Nanobody designs against ribosomal protein bL25

The target was the L25 domain-containing protein bL25 from Actinomycetota, part of the large ribosomal subunit. The site lay mostly on its beta strands and neighbouring loops. All structures and effects on binding came from computation, not measurement.

Target sequence: MEERTLAAAKGRSTGSRESRRLVRAGRVPAIVYGGGEESVLLTVDSQEFERFMRTTPPGERVVSLRFDDGTAMTVTTHQVDRHPFRDYVRHVDFLRTSVS

Starting nanobody: QVQLQQSGGGLVQAGGSLRLSCAASGRTFSEYNMGWFRQAPGKEREFVGGIAPVEGATTYADSVRGRFTISRDDAKATVYLQMNSLKPEDTAVYYCATVKTMYRALMGEGADIWGQGTQVTVSS

Modelled complex:
């Protein structure tokens, strides 16, 4: 079974100004929640995330977020917020999944 | 559209507990992310916590983590905020709201439909 992955980075500042800075730097700000665990703030690469979205049918959007420390989380895209006039993702809500 | 009716506030001593309720009327309550916000006098409104429709997944502000619990009852179209170990700094008007995403709610934005507000006062 093929597992899709996205490189992710934990730990970032909050706030709209920081979120816009991250987007301009080619990162997608994101949050992971659910699974009975604490939420995690993180970023993923914008081009990798857009590729994942283009190549993955709706309803099959399960992905492994892989971090620099070698850990990973299996998540689905719960909600994706796109800019209303520019074609880019402003942020994404990931939901932890117990089924991969 | 949904309308939100809040109840359950009041005066309580420090260390006490309160449970706030937010009842929705509308056709699609089970599809909404719901958030709790609060505003103390002279301060900006801040996110307290939220609950997603899927699995009832929750997210909380650091200032209330471990003390407050959000739950939802889709059959009653109601979201609850259980507040334990209350402190004087929790004194505020508490609002429930629908939110577009948990990320935006955490950033202090993205709320659409608001409840009327419920005063919570915690005495020392």
């Amino acid at each position: 079974m093929e597992e899709r992955t996205l490189a992710a980075a934990k730990g970032r500042s909050t706030g709209s100004r920081e979120s816009r800075r991250l987007v301009r730097a080619g990162r997608v700000p994101a949050i992971v929640y659910g699974g009975g665990e604490e939420s995690v703030l993180l970023t993923v690469d914008s081009q990798e995330f857009e590729r994942f979205m283009r190549t993955t049918p709706p309803g099959e959007r399960v992905v492994s977020l892989r971090f620099d420390d070698g850990t990973a989380m299996t998540v689905t895209t719960h909600q994706v917020d796109r800019h209303p006039f520019r074609d880019y993702v402003r942020h994404v809500d990931f939901l932890r999944t117990s089924v991969s | 559209q949904v309308q939100l009716q809040q109840s359950g506030g009041g005066l309580v001593q420090a260390g006490g507990s309160l449970r706030l309720s937010c009842a929705a009327s509308g056709r699609t309550f089970s599809e909404y992310n719901m958030g709790w916000f609060r505003q103390a006098p002279g301060k900006e409104r801040e996110f307290v916590g939220g609950i997603a429709p899927v699995e009832g997944a929750t997210t909380y502000a650091d200032s209330v983590r471990g003390r407050f619990t959000i739950s939802r009852d889709d059959a009653k179209a109601t979201v609850y905020l259980q507040m334990n170990s209350l402190k004087p700094e929790d004194t505020a008007v508490y609002y429930c709201a629908t939110v577009k995403t948990m990320y935006r709610a955490l950033m202090g934005e993205g709320a659409d439909i608001w409840g009327q507000g419920t005063q919570v006062t915690v005495s020392s």

Numbering is sequential along each chain, with no antibody scheme. At the start, binder CDR3 lay against target I31, H91 and D93, while CDR2 reached target Y33, H78 and L95. Each design was compared with the parent, the best design up to that point. All swaps were in the binder.

The first design carried Y103->S in CDR3, and computed binding went down. The tyrosine had rested against target P29, A30, I31, L41 and H91 and hydrogen-bonded to S19. Serine bonded to target R12, H91 and the P29 backbone, which apparently did not repay the loss of the ring.

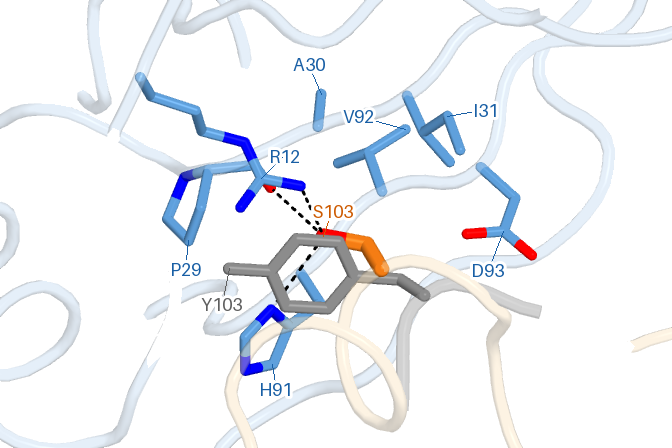
Y103->S near target R12, P29 and H91, with the old side chain gray, the new one orange and target residues blue. Each close-up shows one of several predicted models, with close polar atoms joined by dashes; the text follows the consensus of the predictions, so the two can differ.

With P53->N in CDR2, computed binding went up. Proline had made no lasting contact, whereas the asparagine amide hydrogen-bonded to target H78, and binder A52 settled against target Y33. The added bond was a likely source of the gain. This design became the parent.

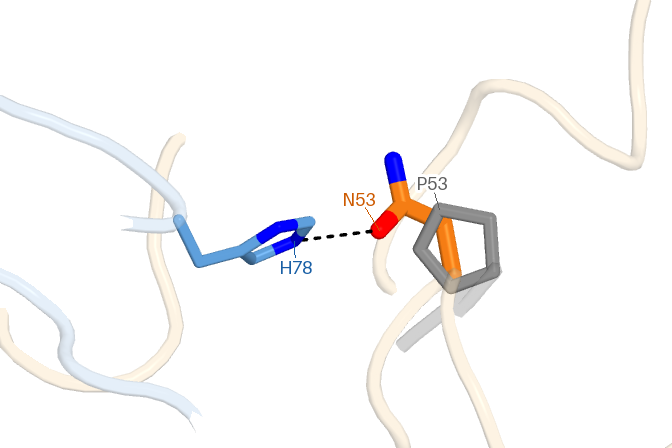
P53->N beside target H78.

Y103->S, repeated on the new parent, underperformed in silico. Serine again traded the ring's contacts with target S19 and L41 for bonds to R12, H91 and the P29 backbone. Binder K100 and T101 also lost their hydrogen bonds to target Q79 and H91, respectively.

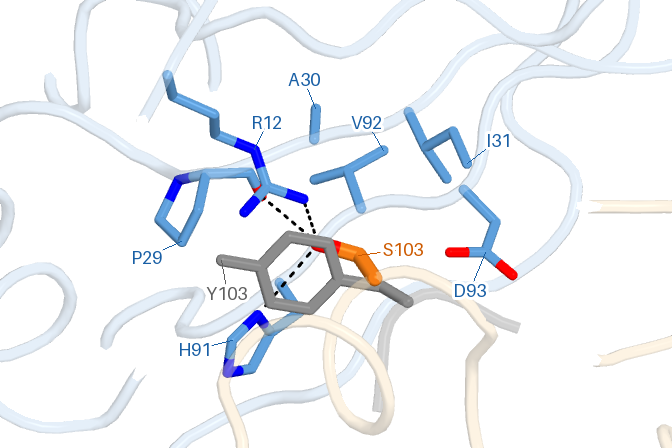
Y103->S with target R12, P29, I31 and H91.

Combining N53->Q, E55->Y, T101->Q and Y103->R sent computed binding sharply down. The nanobody shifted, and the bonds from position 53 to target H78 and from position 55 to the target G35 backbone disappeared. Binder Q101 and R103 found new hydrogen bonds, but no swap could be judged separately.

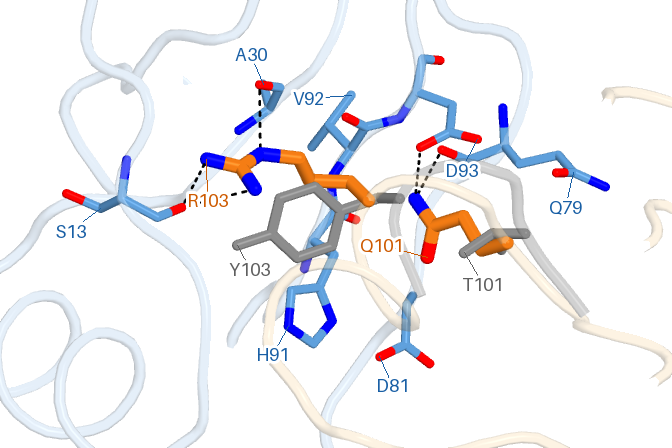
Y103->R and T101->Q near target S13, A30, Q79 and H91.

R104->Y in CDR3 underperformed the parent in silico. Arginine had lain against target H91, close to the like charge of R90. Tyrosine removed that repulsion and hydrogen-bonded to target D81 and R90, so the local contacts did not explain the drop, although binder Y103 lost touch with target A30.

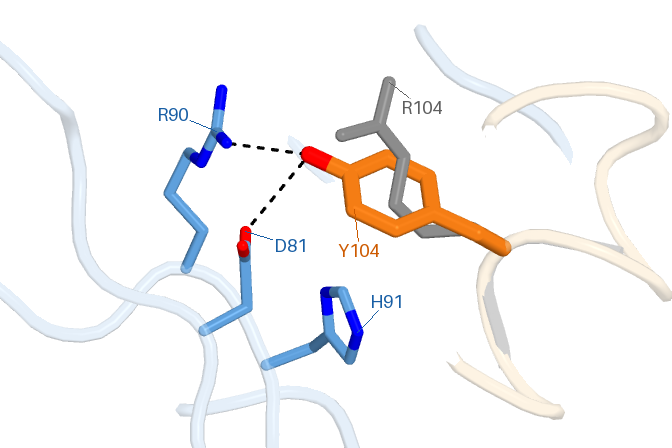
R104->Y among target D81, R90 and H91.

The next design joined N53->D, Y103->L, R104->P and L106->K, and computed binding fell. The pose moved, and aspartate only grazed target H78. Leucine kept much of the tyrosine's nonpolar contact but lacked its bonds to target S19 and D93, while K106 left target L41 for H91. Any of these could have contributed.

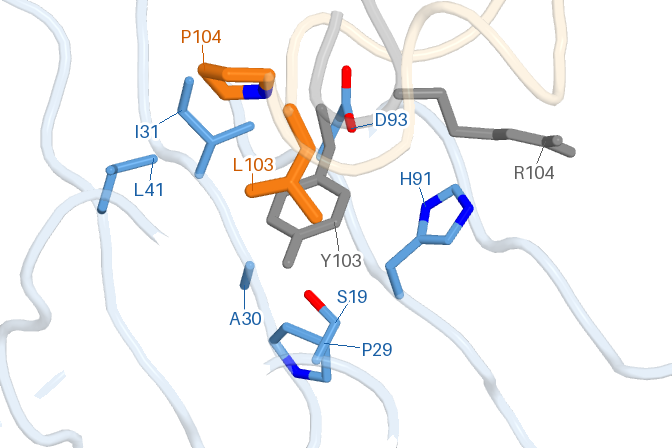
Y103->L and R104->P near target I31, L41 and H91.

N33->S, V54->S, M107->Q and E109->Y together underperformed badly in silico. Binder position 33 lost its hydrogen bond to target Q79, and position 109 its bond to S16. The polar replacements at 54 and 107 gave up target L95 and L41, suggesting that lost hydrophobic contact was part of the cost.

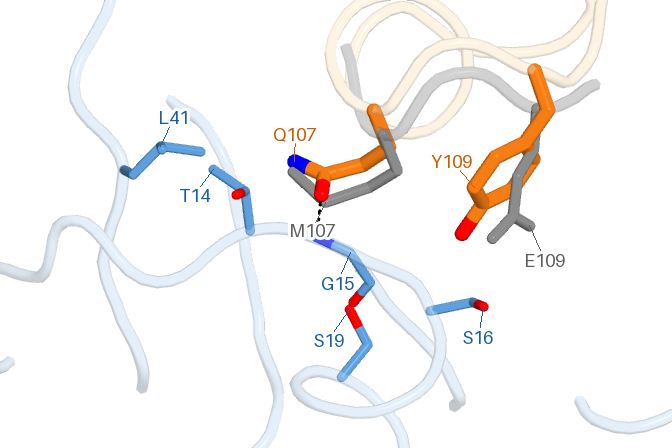
M107->Q and E109->Y by target T14, G15 and S16.

Computed binding dropped steeply with T101->P in CDR3. Threonine had touched target Q79 and hydrogen-bonded to H91, but the proline design could not be placed reliably on the target. Proline restricts the backbone and may have distorted the loop.

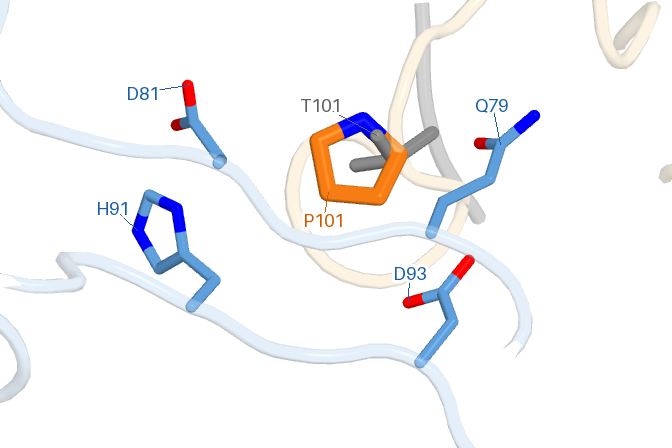
T101->P with target Q79, D81, H91 and D93.

N53->I underperformed by a wide margin in silico. Isoleucine cannot form a side-chain hydrogen bond and made no stable contact with target H78, while binder A52 came away from target Y33. Both gains seen with asparagine were undone, supporting the value of a polar group here.

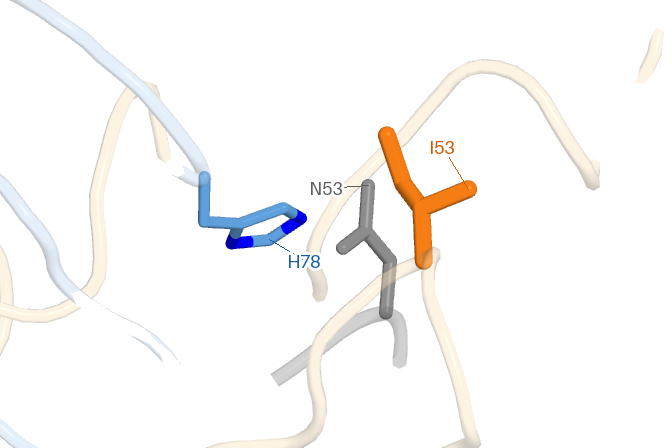
N53->I next to target H78.

For A57->N, R104->K, L106->R and E109->K, computed binding went far down. Binder N57 added contact with target G34 and L95, but K104 kept a positive charge near target R90, and R106 left L41 for I31. Hydrogen bonds to target Q79 and H91 also vanished. The causes could not be separated.

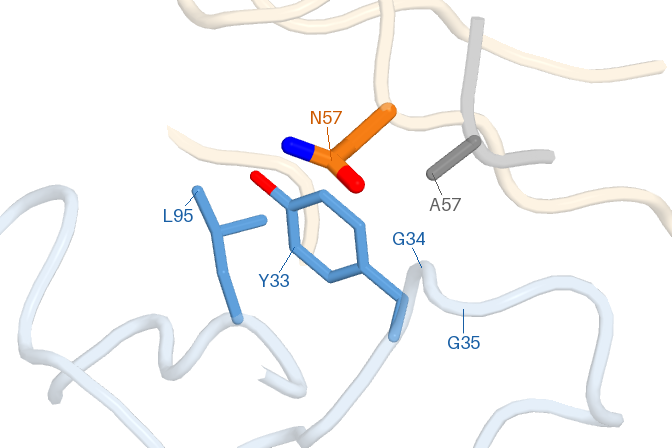
A57->N near target Y33, G34 and L95.

T101->E brought a large fall in computed binding. Glutamate still touched target H91 but placed a negative charge beside D81, and binder N33 and K100 lost their bonds to target Q79. Both its length and its charge probably suited this spot less well than threonine.

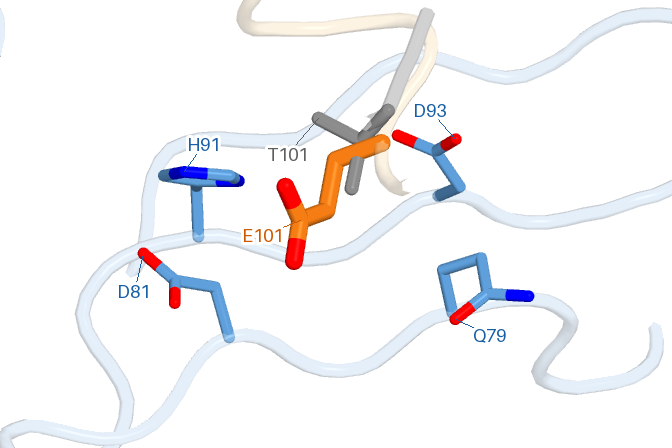
T101->E beside target D81 and H91.

A design with N33->L, M102->L, R104->E and L106->V outperformed the parent in silico. Binder L33, in CDR1, leaned on target Q79 in place of a hydrogen bond. L102 preserved the contact with target Y33 and the backbone bond to D93, and V106 stayed against L41. E104 only brushed target H91 but removed the positive charge near R90. That relief may have helped, though no swap was isolated. All four were carried forward.

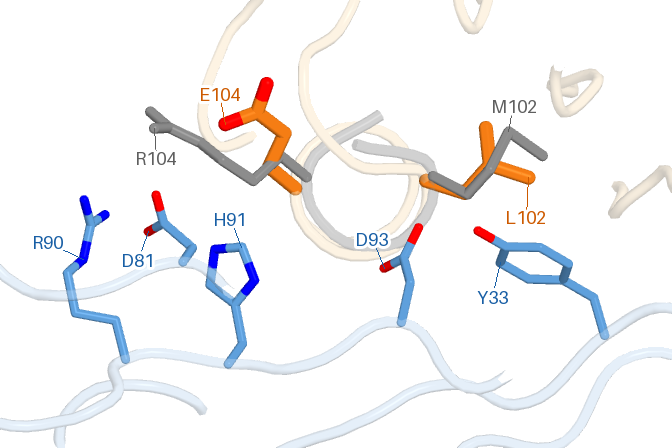
M102->L and R104->E with target Y33, R90, H91 and D93.

Y103->S was then made on this parent, and computed binding went up. Serine again replaced the ring's broad contact with bonds to target R12, H91 and the P29 backbone. This time binder L102 also reached target I31, and E104 formed a salt bridge with target R90, despite nearing D81. The smaller residue may have let these new neighbours settle closer, which would explain why the same swap had cost the earlier parents. This design became the parent.

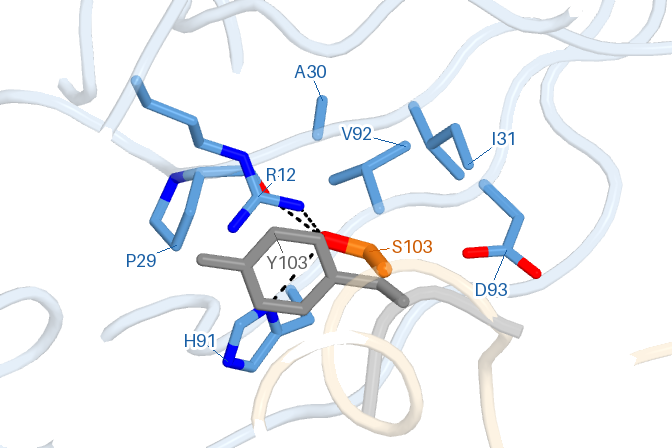
Y103->S amid target R12, P29, H91 and D93.

L102->P heavily underperformed in silico, and no dependable binding pose emerged. Leucine had lain against target I31 and Y33, with its backbone bonded to D93. Proline lacks a backbone NH and may have disrupted that pairing.

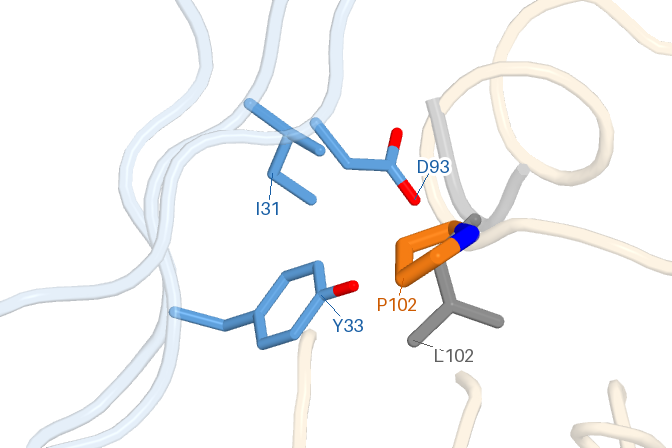
L102->P near target I31, Y33 and D93.

After T101->R, computed binding was much lower. Threonine had sat against target H91 and D93. Arginine gained a salt bridge to target D81 but left H91, and binder S103 lost bonds to target R12 and P29. The long side chain seemed to disturb the loop more than the charge pair could offset.

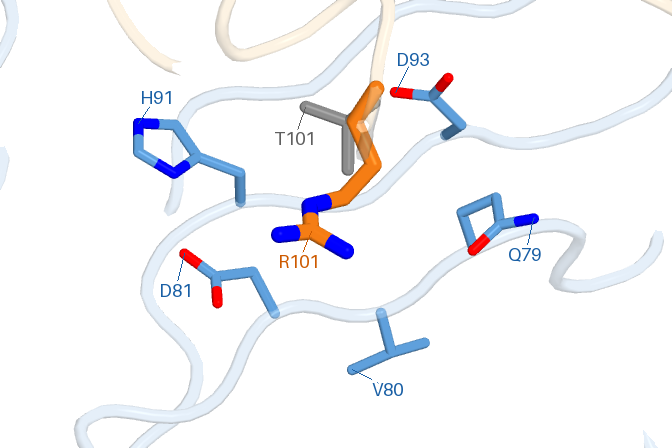
T101->R with target Q79, D81 and D93.

E55->R in CDR2 left computed binding about level. Glutamate's hydrogen bond to the target G35 backbone disappeared, arginine found no regular partner, and binder V54 lost target H78. These contacts apparently mattered little, and the parent was kept.

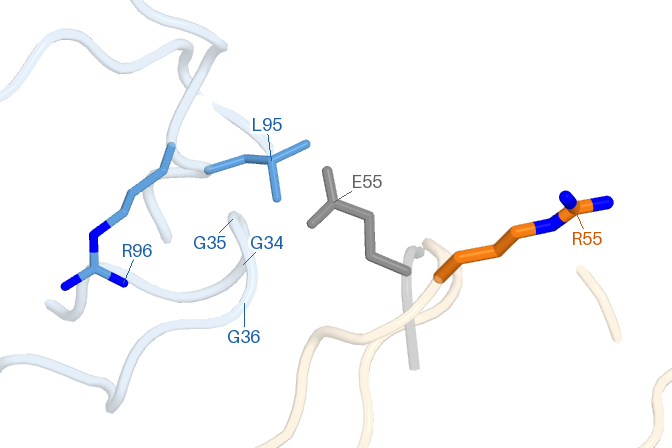
E55->R by target G34, G35 and G36.

The set T58->N, K100->W, S103->G and E104->Q greatly underperformed in silico. Binder positions 58 and 100 had little target contact before or after. Glycine kept only the backbone bond to target D93, and glutamine exchanged the R90 salt bridge for a hydrogen bond to D81. Those losses were plausible causes, though neither was tested alone.

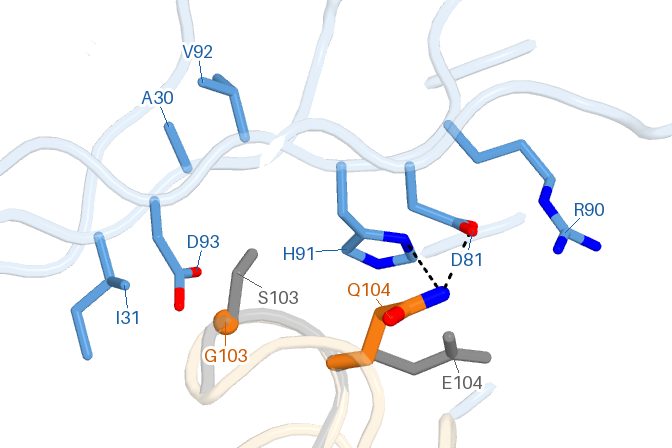
S103->G and E104->Q near target D81, R90, H91 and D93.

With T101->D, computed binding went down sharply. Aspartate left target H91 and sat near the negative charges of D81 and D93, while binder S103 also lost H91. Repulsion probably unsettled this part of the loop.

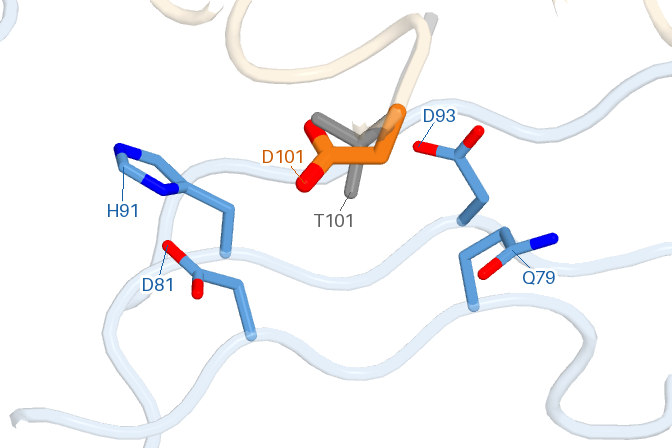
T101->D among target D81, H91 and D93.

The best design overall carried N33->L, P53->N, M102->L, Y103->S, R104->E and L106->V. It far outperformed the starting nanobody in silico, and its interface was predicted with confidence.

Final nanobody: QVQLQQSGGGLVQAGGSLRLSCAASGRTFSEYLMGWFRQAPGKEREFVGGIANVEGATTYADSVRGRFTISRDDAKATVYLQMNSLKPEDTAVYYCATVKTLSEAVMGEGADIWGQGTQVTVSS

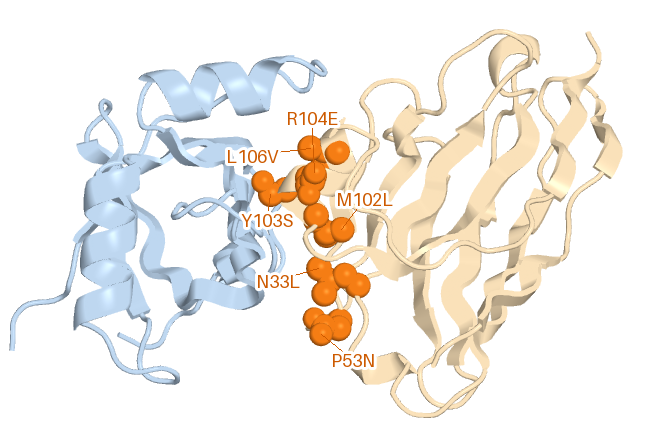
The final complex, with the target pale blue, the binder pale orange and side chains that differ from the start as orange spheres.

The predictions favored an interface centred on binder positions 101 to 104. Position 101 suited a small, neutral threonine against target H91 and D93. Position 102 suited a hydrophobic side chain by target I31 and Y33, with a backbone free to bond to D93. At 103, serine bonding to target R12, P29 and H91 was preferred only in the parent carrying L33, L102, E104 and V106, and tyrosine was preferred before that. Glutamate at 104 then paired with target R90.

Around this core, the models favored binder N53 bonding to target H78, and the best design had nonpolar residues at binder 33, 54, 106 and 107, facing target Q79, L95, L41 and T14. Position 55 tolerated a charge reversal. The swaps to avoid, by these predictions, were proline at 101 or 102, either charge at 101, isoleucine at 53 and tyrosine at 104.